# A nanobody against a helical face of a Microviridae protein

A surface rich in aromatic and aliphatic side chains poses a problem of fit. It offers plenty of carbon to bury, but a binder has to follow its contours while finding partners for any polar groups it covers. The target here is a Hedgehog N-terminal signalling domain-containing protein from unclassified Microviridae, possibly a single domain of it, and the binder is a nanobody (VHH). All structures and outcomes below come from model predictions, and none from experiment.

Target sequence: MYTVQFKDGVPTNTLENVMRMYMYILSYIHFTIFNKYMVITSTTDGKHGRNSLHYKGLAIDIRTKDKSAMQVNQFVNFVKFHFDKTLDVVLEKDHIHVEYDPK

Starting nanobody: QVQLQESGGGLVQAGGSLRLSCAASERLTHFFGVGWFRQAPGREREFLAQINLLNGRTYYAESVKDRTTISRDNAKNTVYLEMNNLNADDTGIYFCAAKLLPPGSVEGGYDYWGQGTQVTVSS

Structure prediction before any mutation:
Amino acid sequence: MYTVQFKDGVPTNTLENVMRMYMYILSYIHFTIFNKYMVITSTTDGKHGRNSLHYKGLAIDIRTKDKSAMQVNQFVNFVKFHFDKTLDVVLEKDHIHVEYDPK
Amino acid sequence: QVQLQESGGGLVQAGGSLRLSCAASERLTHFFGVGWFRQAPGREREFLAQINLLNGRTYYAESVKDRTTISRDNAKNTVYLEMNNLNADDTGIYFCAAKLLPPGSVEGGYDYWGQGTQVTVSS
Repeated sequence: MYTVQFKDGVPTNTLENVMRMYMYILSYIHFTIFNKYMVITSTTDGKHGRNSLHYKGLAIDIRTKDKSAMQVNQFVNFVKFHFDKTLDVVLEKDHIHVEYDPK
Repeated sequence: QVQLQESGGGLVQAGGSLRLSCAASERLTHFFGVGWFRQAPGREREFLAQINLLNGRTYYAESVKDRTTISRDNAKNTVYLEMNNLNADDTGIYFCAAKLLPPGSVEGGYDYWGQGTQVTVSS
């Protein structure tokens, strides 16, 4: 079951297939931990660094507001543990940045 | 590799109880879930219970839900199955299994399996 929501104005069709696959896996983990739908706040939109994987459809930003810091850390740590060879995960002030950057 | 080891099986009197342990070789927080199954001779493996290790929710097969409890102790890396009011139909090999990532279903997607522990219910 897909439980992904996109913030208004975020492009939904610009992700590469591999990032979309990870997005759906992440959405299941997210719902399990938070009992809330995952909200994507950025895909290829927004202002990022020139070589940002966002512009290549290989990154997403996940909303963190209204969530406990403990459960956010649980999510980040679980995802890092299982996907350390393929995903980079960065907790930022108002979102979790996830990008596909296989090692 | 993840290793799972069941213990606590053996001979039990009808009407009695069992408590099985499933010790994991690494932290339970690395798993999405742990389930218990059993297999009687000549029958298919039967799902009994699952605990989700990310949120603590439990699921039980309808046939055993009123007399079964699954629980965990994260400090001991151990998941437990407690079953009361045993009868001869409960005889079989009991397995624990772990799923690392979310599956499509509660009963599927188990990546690692213990070797099993025999439970025999006598009259």

Numbering runs sequentially along each chain and follows no antibody scheme. The site lies mainly on two helical stretches of the target, one carrying Tyr28, Ile29, Thr32 and Ile33, the other Gln74, Phe78, Phe81 and His82, with Phe83 in the adjoining loop. All three of the nanobody's CDR loops reach it. Each mutant is compared with the parent sequence, meaning the best design at that point.

## CDR3 and CDR1 along the target's Phe78 to His82

Leu100Val, in CDR3, is predicted to diminish binding. Leucine lies against the target's His82 and also makes a backbone hydrogen bond to it, whereas valine keeps only the packing. The shorter, beta-branched side chain may seat the loop less well against this helix.

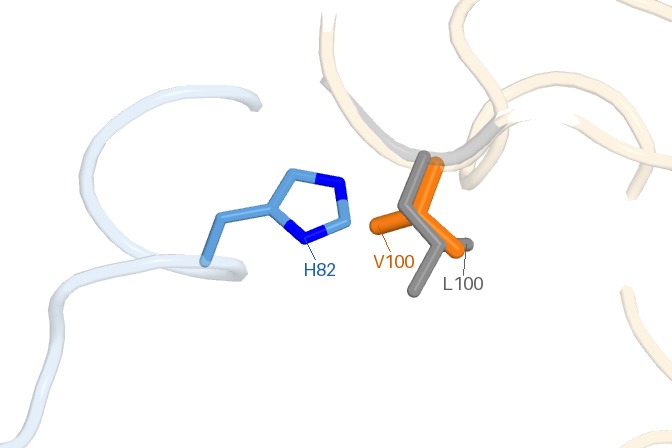
Leu100Val beside the target's His82, with the old side chain in gray, the new one in orange and target residues in blue. Dashes in these pictures mark polar contacts in a single prediction; the description keeps to bonds found in a majority of the models.

Phe31Leu, in CDR1, is predicted to boost binding, and this mutant becomes the parent sequence. Both side chains only graze the target's Phe78, but the binder's Glu26 now rests on the target's Phe81. The benefit may be indirect, with a smaller residue letting CDR1 settle differently.

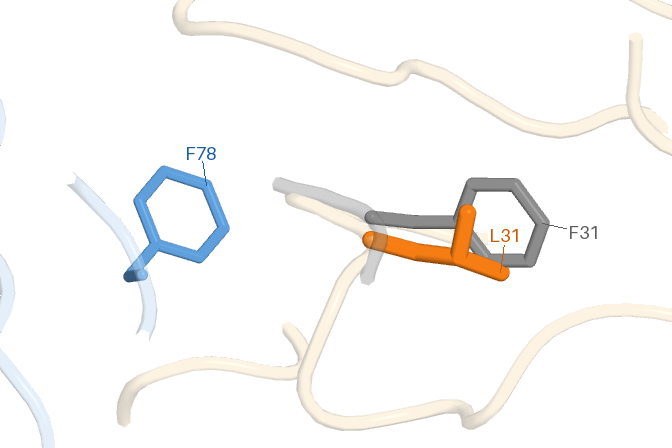
Phe31Leu near the target's Phe78.

His30Ser sharply diminishes predicted binding. Like histidine, serine at this CDR1 position touches the target's Phe81 and keeps a backbone hydrogen bond to His82. The contacts alone do not explain the drop, though serine has much less surface to lay against an aromatic ring.

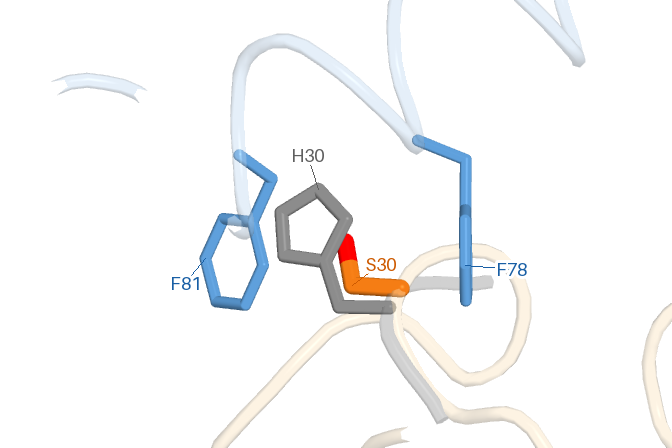
His30Ser with the target's Phe78 and Phe81.

## CDR2 at the target's Thr32, and the loops alongside

Asn55Lys, in CDR2, is predicted to diminish binding greatly. Asparagine forms a hydrogen bond to the backbone of the target's Thr32, while the mutant cannot be placed on the target with confidence. A long, charged side chain probably cannot reproduce that close polar fit.

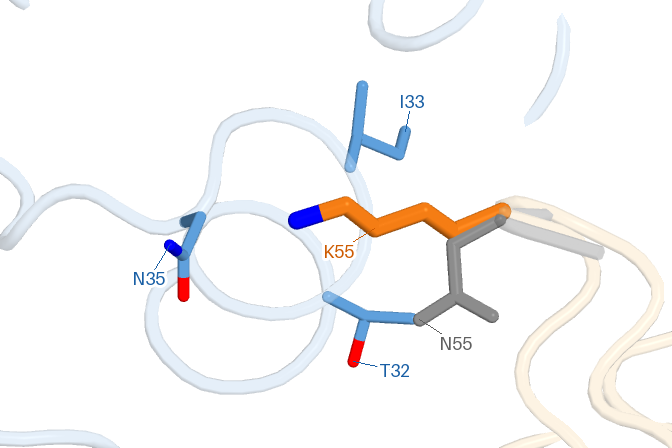
Asn55Lys with the target's Thr32, Ile33 and Asn35.

With His30Leu, binding is again expected to diminish. The CDR1 packing on the target's Phe81 and the backbone bond to His82 both survive, so the contacts give no clear cause. Leucine costs less than serine, which suggests that bulk helps but that shape matters too.

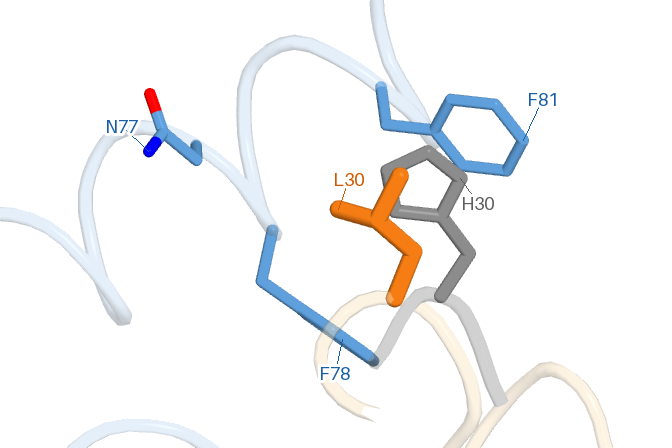
His30Leu with the target's Asn77, Phe78 and Phe81.

Leu54His and Pro102Glu together bring a large predicted loss of binding. In the parent sequence, Leu54 of CDR2 nestles among the target's Thr32, Ile33 and Phe78 and makes a backbone hydrogen bond to Gln74, while Pro102 of CDR3 covers Tyr28 and Ile29. The mutant has no reliable placement. Both edits put polar groups on largely nonpolar surface, and either could be responsible.

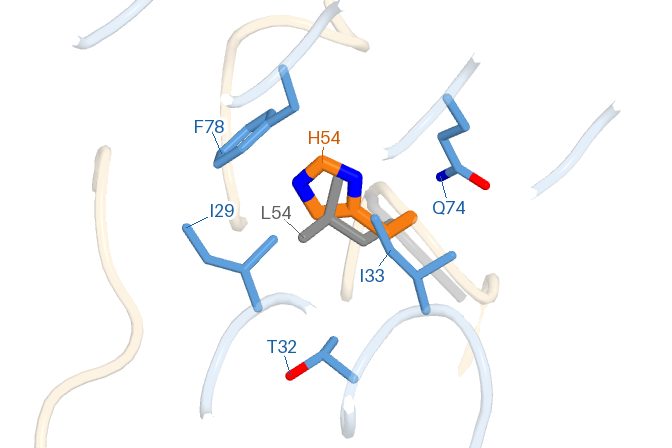
Leu54His, laid onto the parent sequence's pose, with the target's Ile29, Thr32, Ile33, Gln74 and Phe78.

Asn55Phe is predicted to diminish binding severely. A phenyl ring cannot replace the amide's hydrogen bond to the target's Thr32 backbone, and the model finds no convincing complex. Nonpolar bulk appears to suit this spot no better than lysine does.

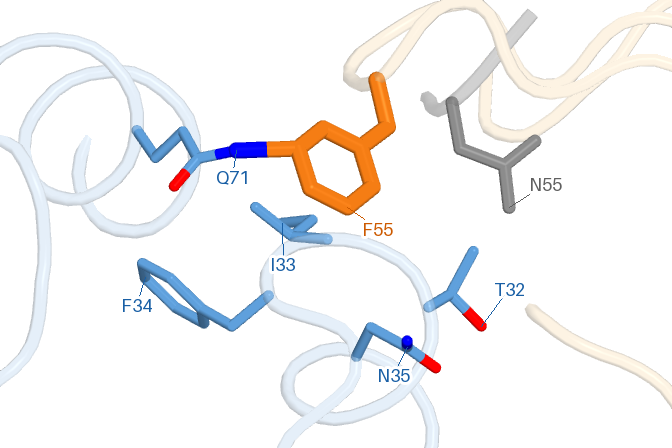
Asn55Phe with the target's Thr32, Ile33, Phe34, Asn35 and Gln71.

## CDR3 across both target helices

Pairing Leu100Asn with Leu101Met diminishes predicted binding. Met101 covers the same target residues as the leucine it replaces: Phe78, His82 and Phe83. Asn100, however, only brushes Phe78 and His82, giving up both the close packing and the backbone bond. That points toward position 100, although the pair does not isolate it.

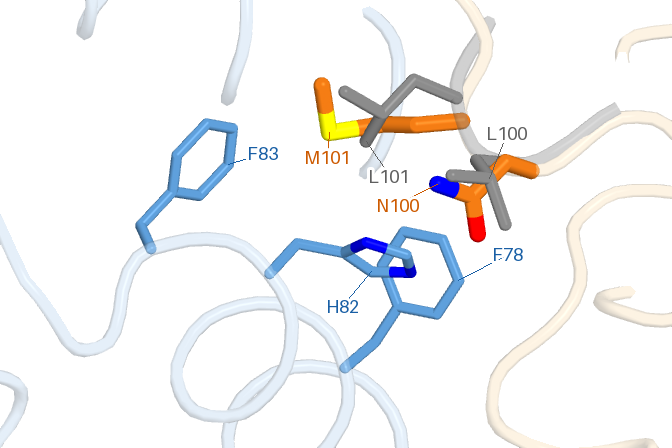
Leu100Asn and Leu101Met with the target's Phe78, His82 and Phe83.

Leu100Trp with Gly104Pro is predicted to boost binding, and both edits carry forward. Tryptophan gives up the backbone bond to the target's His82 but spreads across both Phe81 and His82, so broad packing may matter more here than that bond. Pro104 skims the target's Tyr2, where glycine has no lasting contact, and may stiffen CDR3. The gain cannot be assigned to either edit alone.

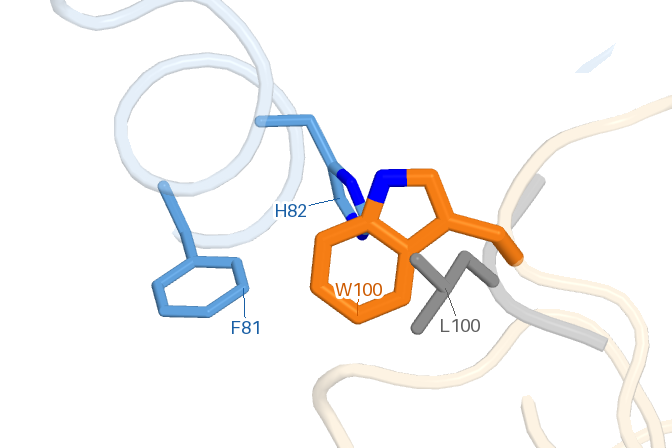
Leu100Trp with the target's Phe81 and His82.

The combination of Phe32Asp and Asn52Asp is expected to diminish binding drastically. In the parent sequence, Phe32 of CDR1 lies on the target's Tyr28 and Thr32, and Asn52 of CDR2 lightly touches Thr32. The mutant yields no trustworthy pose. Losing the ring is a plausible cause, but so is bringing carboxylates to a surface with little to compensate them.

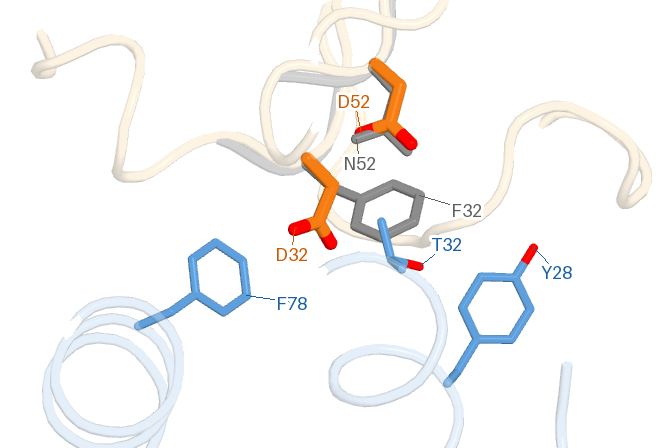
Phe32Asp and Asn52Asp, laid onto the parent sequence's pose, with the target's Tyr28, Thr32 and Phe78.

Pro102Asp causes a steep fall in predicted binding. Proline packs against the target's Tyr28 and Ile29, whereas aspartate retains only Tyr28. The edit trades a rigid, nonpolar ring for a charge beside hydrophobic side chains, a likely mismatch that also fits the earlier mutant containing Glu102.

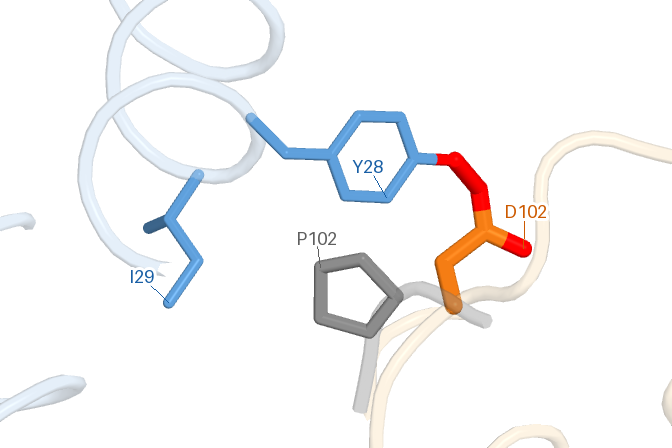
Pro102Asp with the target's Tyr28 and Ile29.

Leu101Arg is predicted to boost binding and joins the parent sequence. Arginine gives up leucine's contact with the target's Phe78, stays against His82 and Phe83, and adds a hydrogen bond to the His82 backbone. Elsewhere, the binder's Phe32 now reaches Phe78, and its Pro103 meets the target's Ile25. A long chain with a charged tip may suit this helix end while letting the neighboring residues close in.

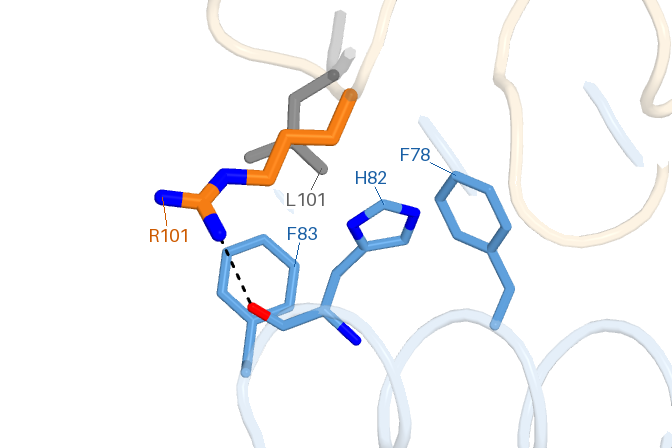
Leu101Arg with the target's Phe78, His82 and Phe83.

## The CDR1 and CDR2 contacts, with CDR3 at the helix end

His30Met and Leu31Ile jointly boost predicted binding, and both are kept. Methionine preserves the packing on the target's Phe81 and the backbone bond to His82, and extends to Asn77. Ile31, like leucine, only grazes Phe78. The binder's Glu26, whose contact with Phe81 has lapsed in the parent sequence, regains it. Methionine's flexible reach is an appealing explanation, but Ile31 may contribute.

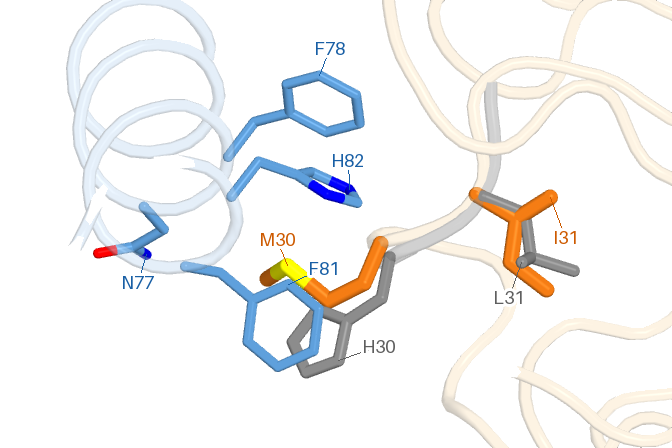
His30Met and Leu31Ile with the target's Asn77, Phe78, Phe81 and His82.

Asn55Tyr is predicted to diminish binding heavily. Asparagine by now packs against the target's Thr32 as well as bonding to its backbone, and with tyrosine no dependable pose emerges. The hydroxyl can donate a hydrogen bond, but it probably sits too far out on the ring to serve.

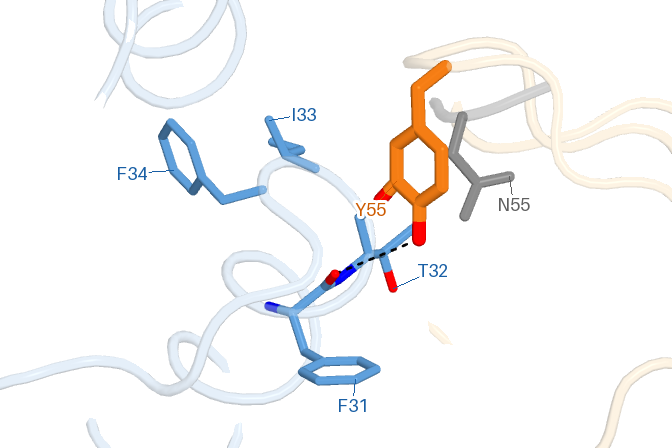
Asn55Tyr with the target's Phe31, Thr32, Ile33 and Phe34.

For Asn52His, the prediction is diminished binding. Either residue makes only glancing contact with the target's Thr32, so the interface contacts leave the loss unexplained. The larger ring might disturb CDR2 itself.

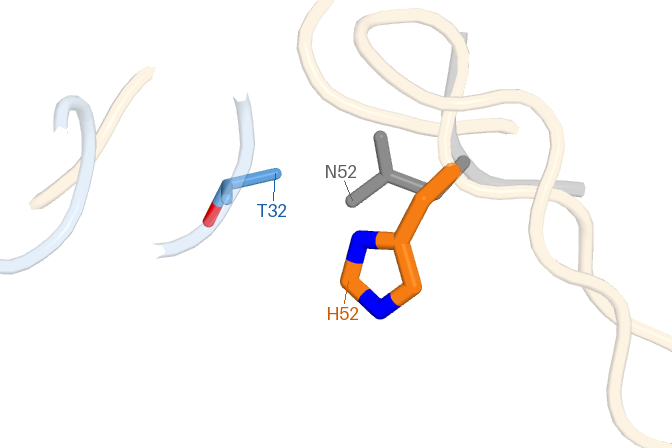
Asn52His near the target's Thr32.

Arg101Phe greatly diminishes predicted binding. The ring still lies on the target's His82 and Phe83, but the hydrogen bond is gone. The binder's Phe32, Pro102 and Pro103 also lose their respective contacts with the target's Phe78, Ile29 and Ile25. A rigid ring here seems to unseat the surrounding interface.

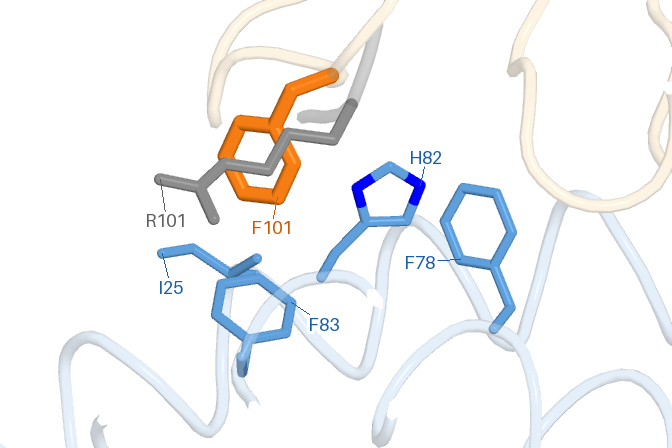
Arg101Phe with the target's Ile25, Phe78, His82 and Phe83.

Met30Gly is expected to diminish binding by a wide margin. It removes the side chain that covers the target's Asn77 and Phe81, and the mutant's position on the target becomes uncertain. Glycine could in principle still make the backbone bond to His82, so, as with serine, lost bulk is a likely cause, perhaps compounded by a looser loop.

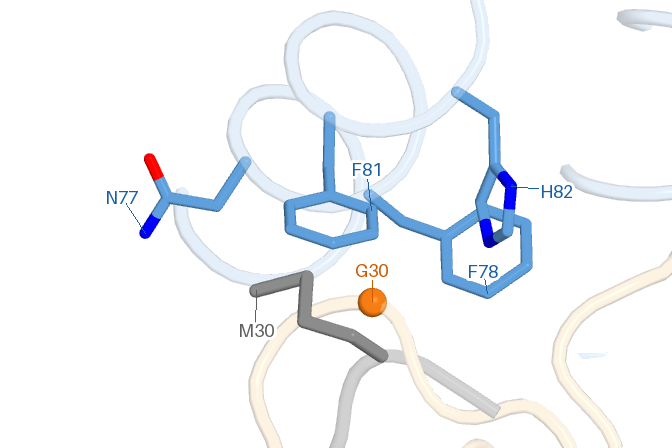
Met30Gly with the target's Asn77, Phe78, Phe81 and His82.

Asn55Asp also produces a large predicted drop in binding, and the model settles on no credible complex. Aspartate is nearly the same shape as asparagine but carries a charge and lacks the amide NH2. This suggests that the target's Thr32 backbone needs a donor, held at asparagine's short reach.

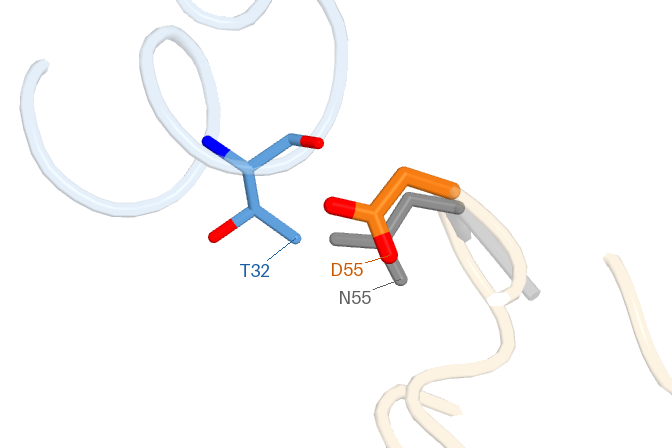
Asn55Asp beside the target's Thr32.

Arg101Lys leaves predicted binding essentially unchanged, and arginine stays. Lysine packs on the target's His82 and Phe83 without the hydrogen bond to the His82 backbone. That bond therefore looks dispensable, and the advantage over leucine and phenylalanine more likely comes from a long, flexible, positively charged side chain.

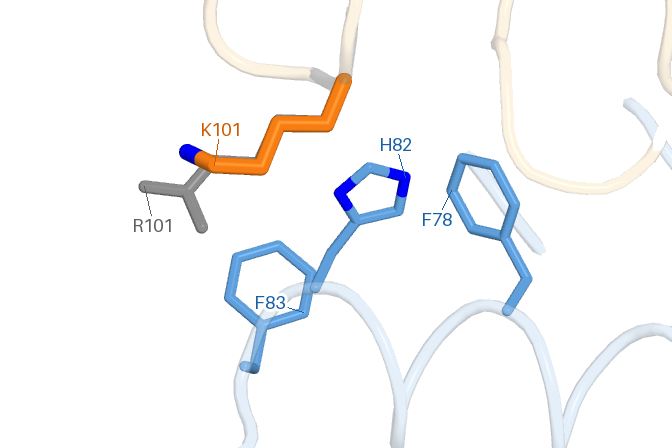
Arg101Lys with the target's Phe78, His82 and Phe83.

## The interface as a whole

The best design carries His30Met, Phe31Ile (by way of leucine), Leu100Trp, Leu101Arg and Gly104Pro. Its interface is modelled with confidence, and it is predicted to bind far better than the starting nanobody.

Final nanobody: QVQLQESGGGLVQAGGSLRLSCAASERLTMIFGVGWFRQAPGREREFLAQINLLNGRTYYAESVKDRTTISRDNAKNTVYLEMNNLNADDTGIYFCAAKWRPPPSVEGGYDYWGQGTQVTVSS

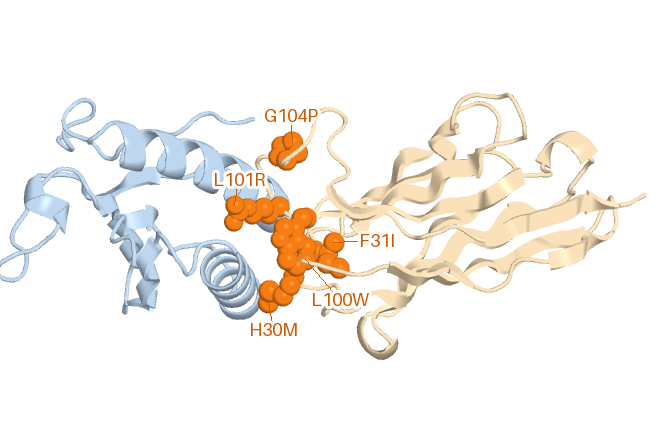
The final complex, with the target in pale blue, the binder in pale orange and side chains that differ from the start as orange spheres.

Around the target's Phe81 and His82, the predictions favor generous coverage from binder positions 30 and 100. Methionine and tryptophan supply it, though each arrives with a second edit. Serine, glycine and leucine at 30 and valine at 100 are disfavored. Position 101, against the target's His82 and Phe83, does best with arginine or lysine and poorly with phenylalanine. Binder position 31 hardly touches the target, and an aliphatic residue is preferred there to the original ring.

Across the target's Tyr28, Ile29, Ile33 and Phe78, the predictions favor keeping the binder's nonpolar Phe32, Leu54 and Pro102, although the evidence for the first two comes only from paired edits. At the target's Thr32 they favor the small, neutral amides of binder Asn55 and Asn52, with position 55 tolerating none of the replacements tried. The main things to avoid are carboxylates facing this surface, aromatic rings at 55 or 101, and small side chains over the target's Phe81.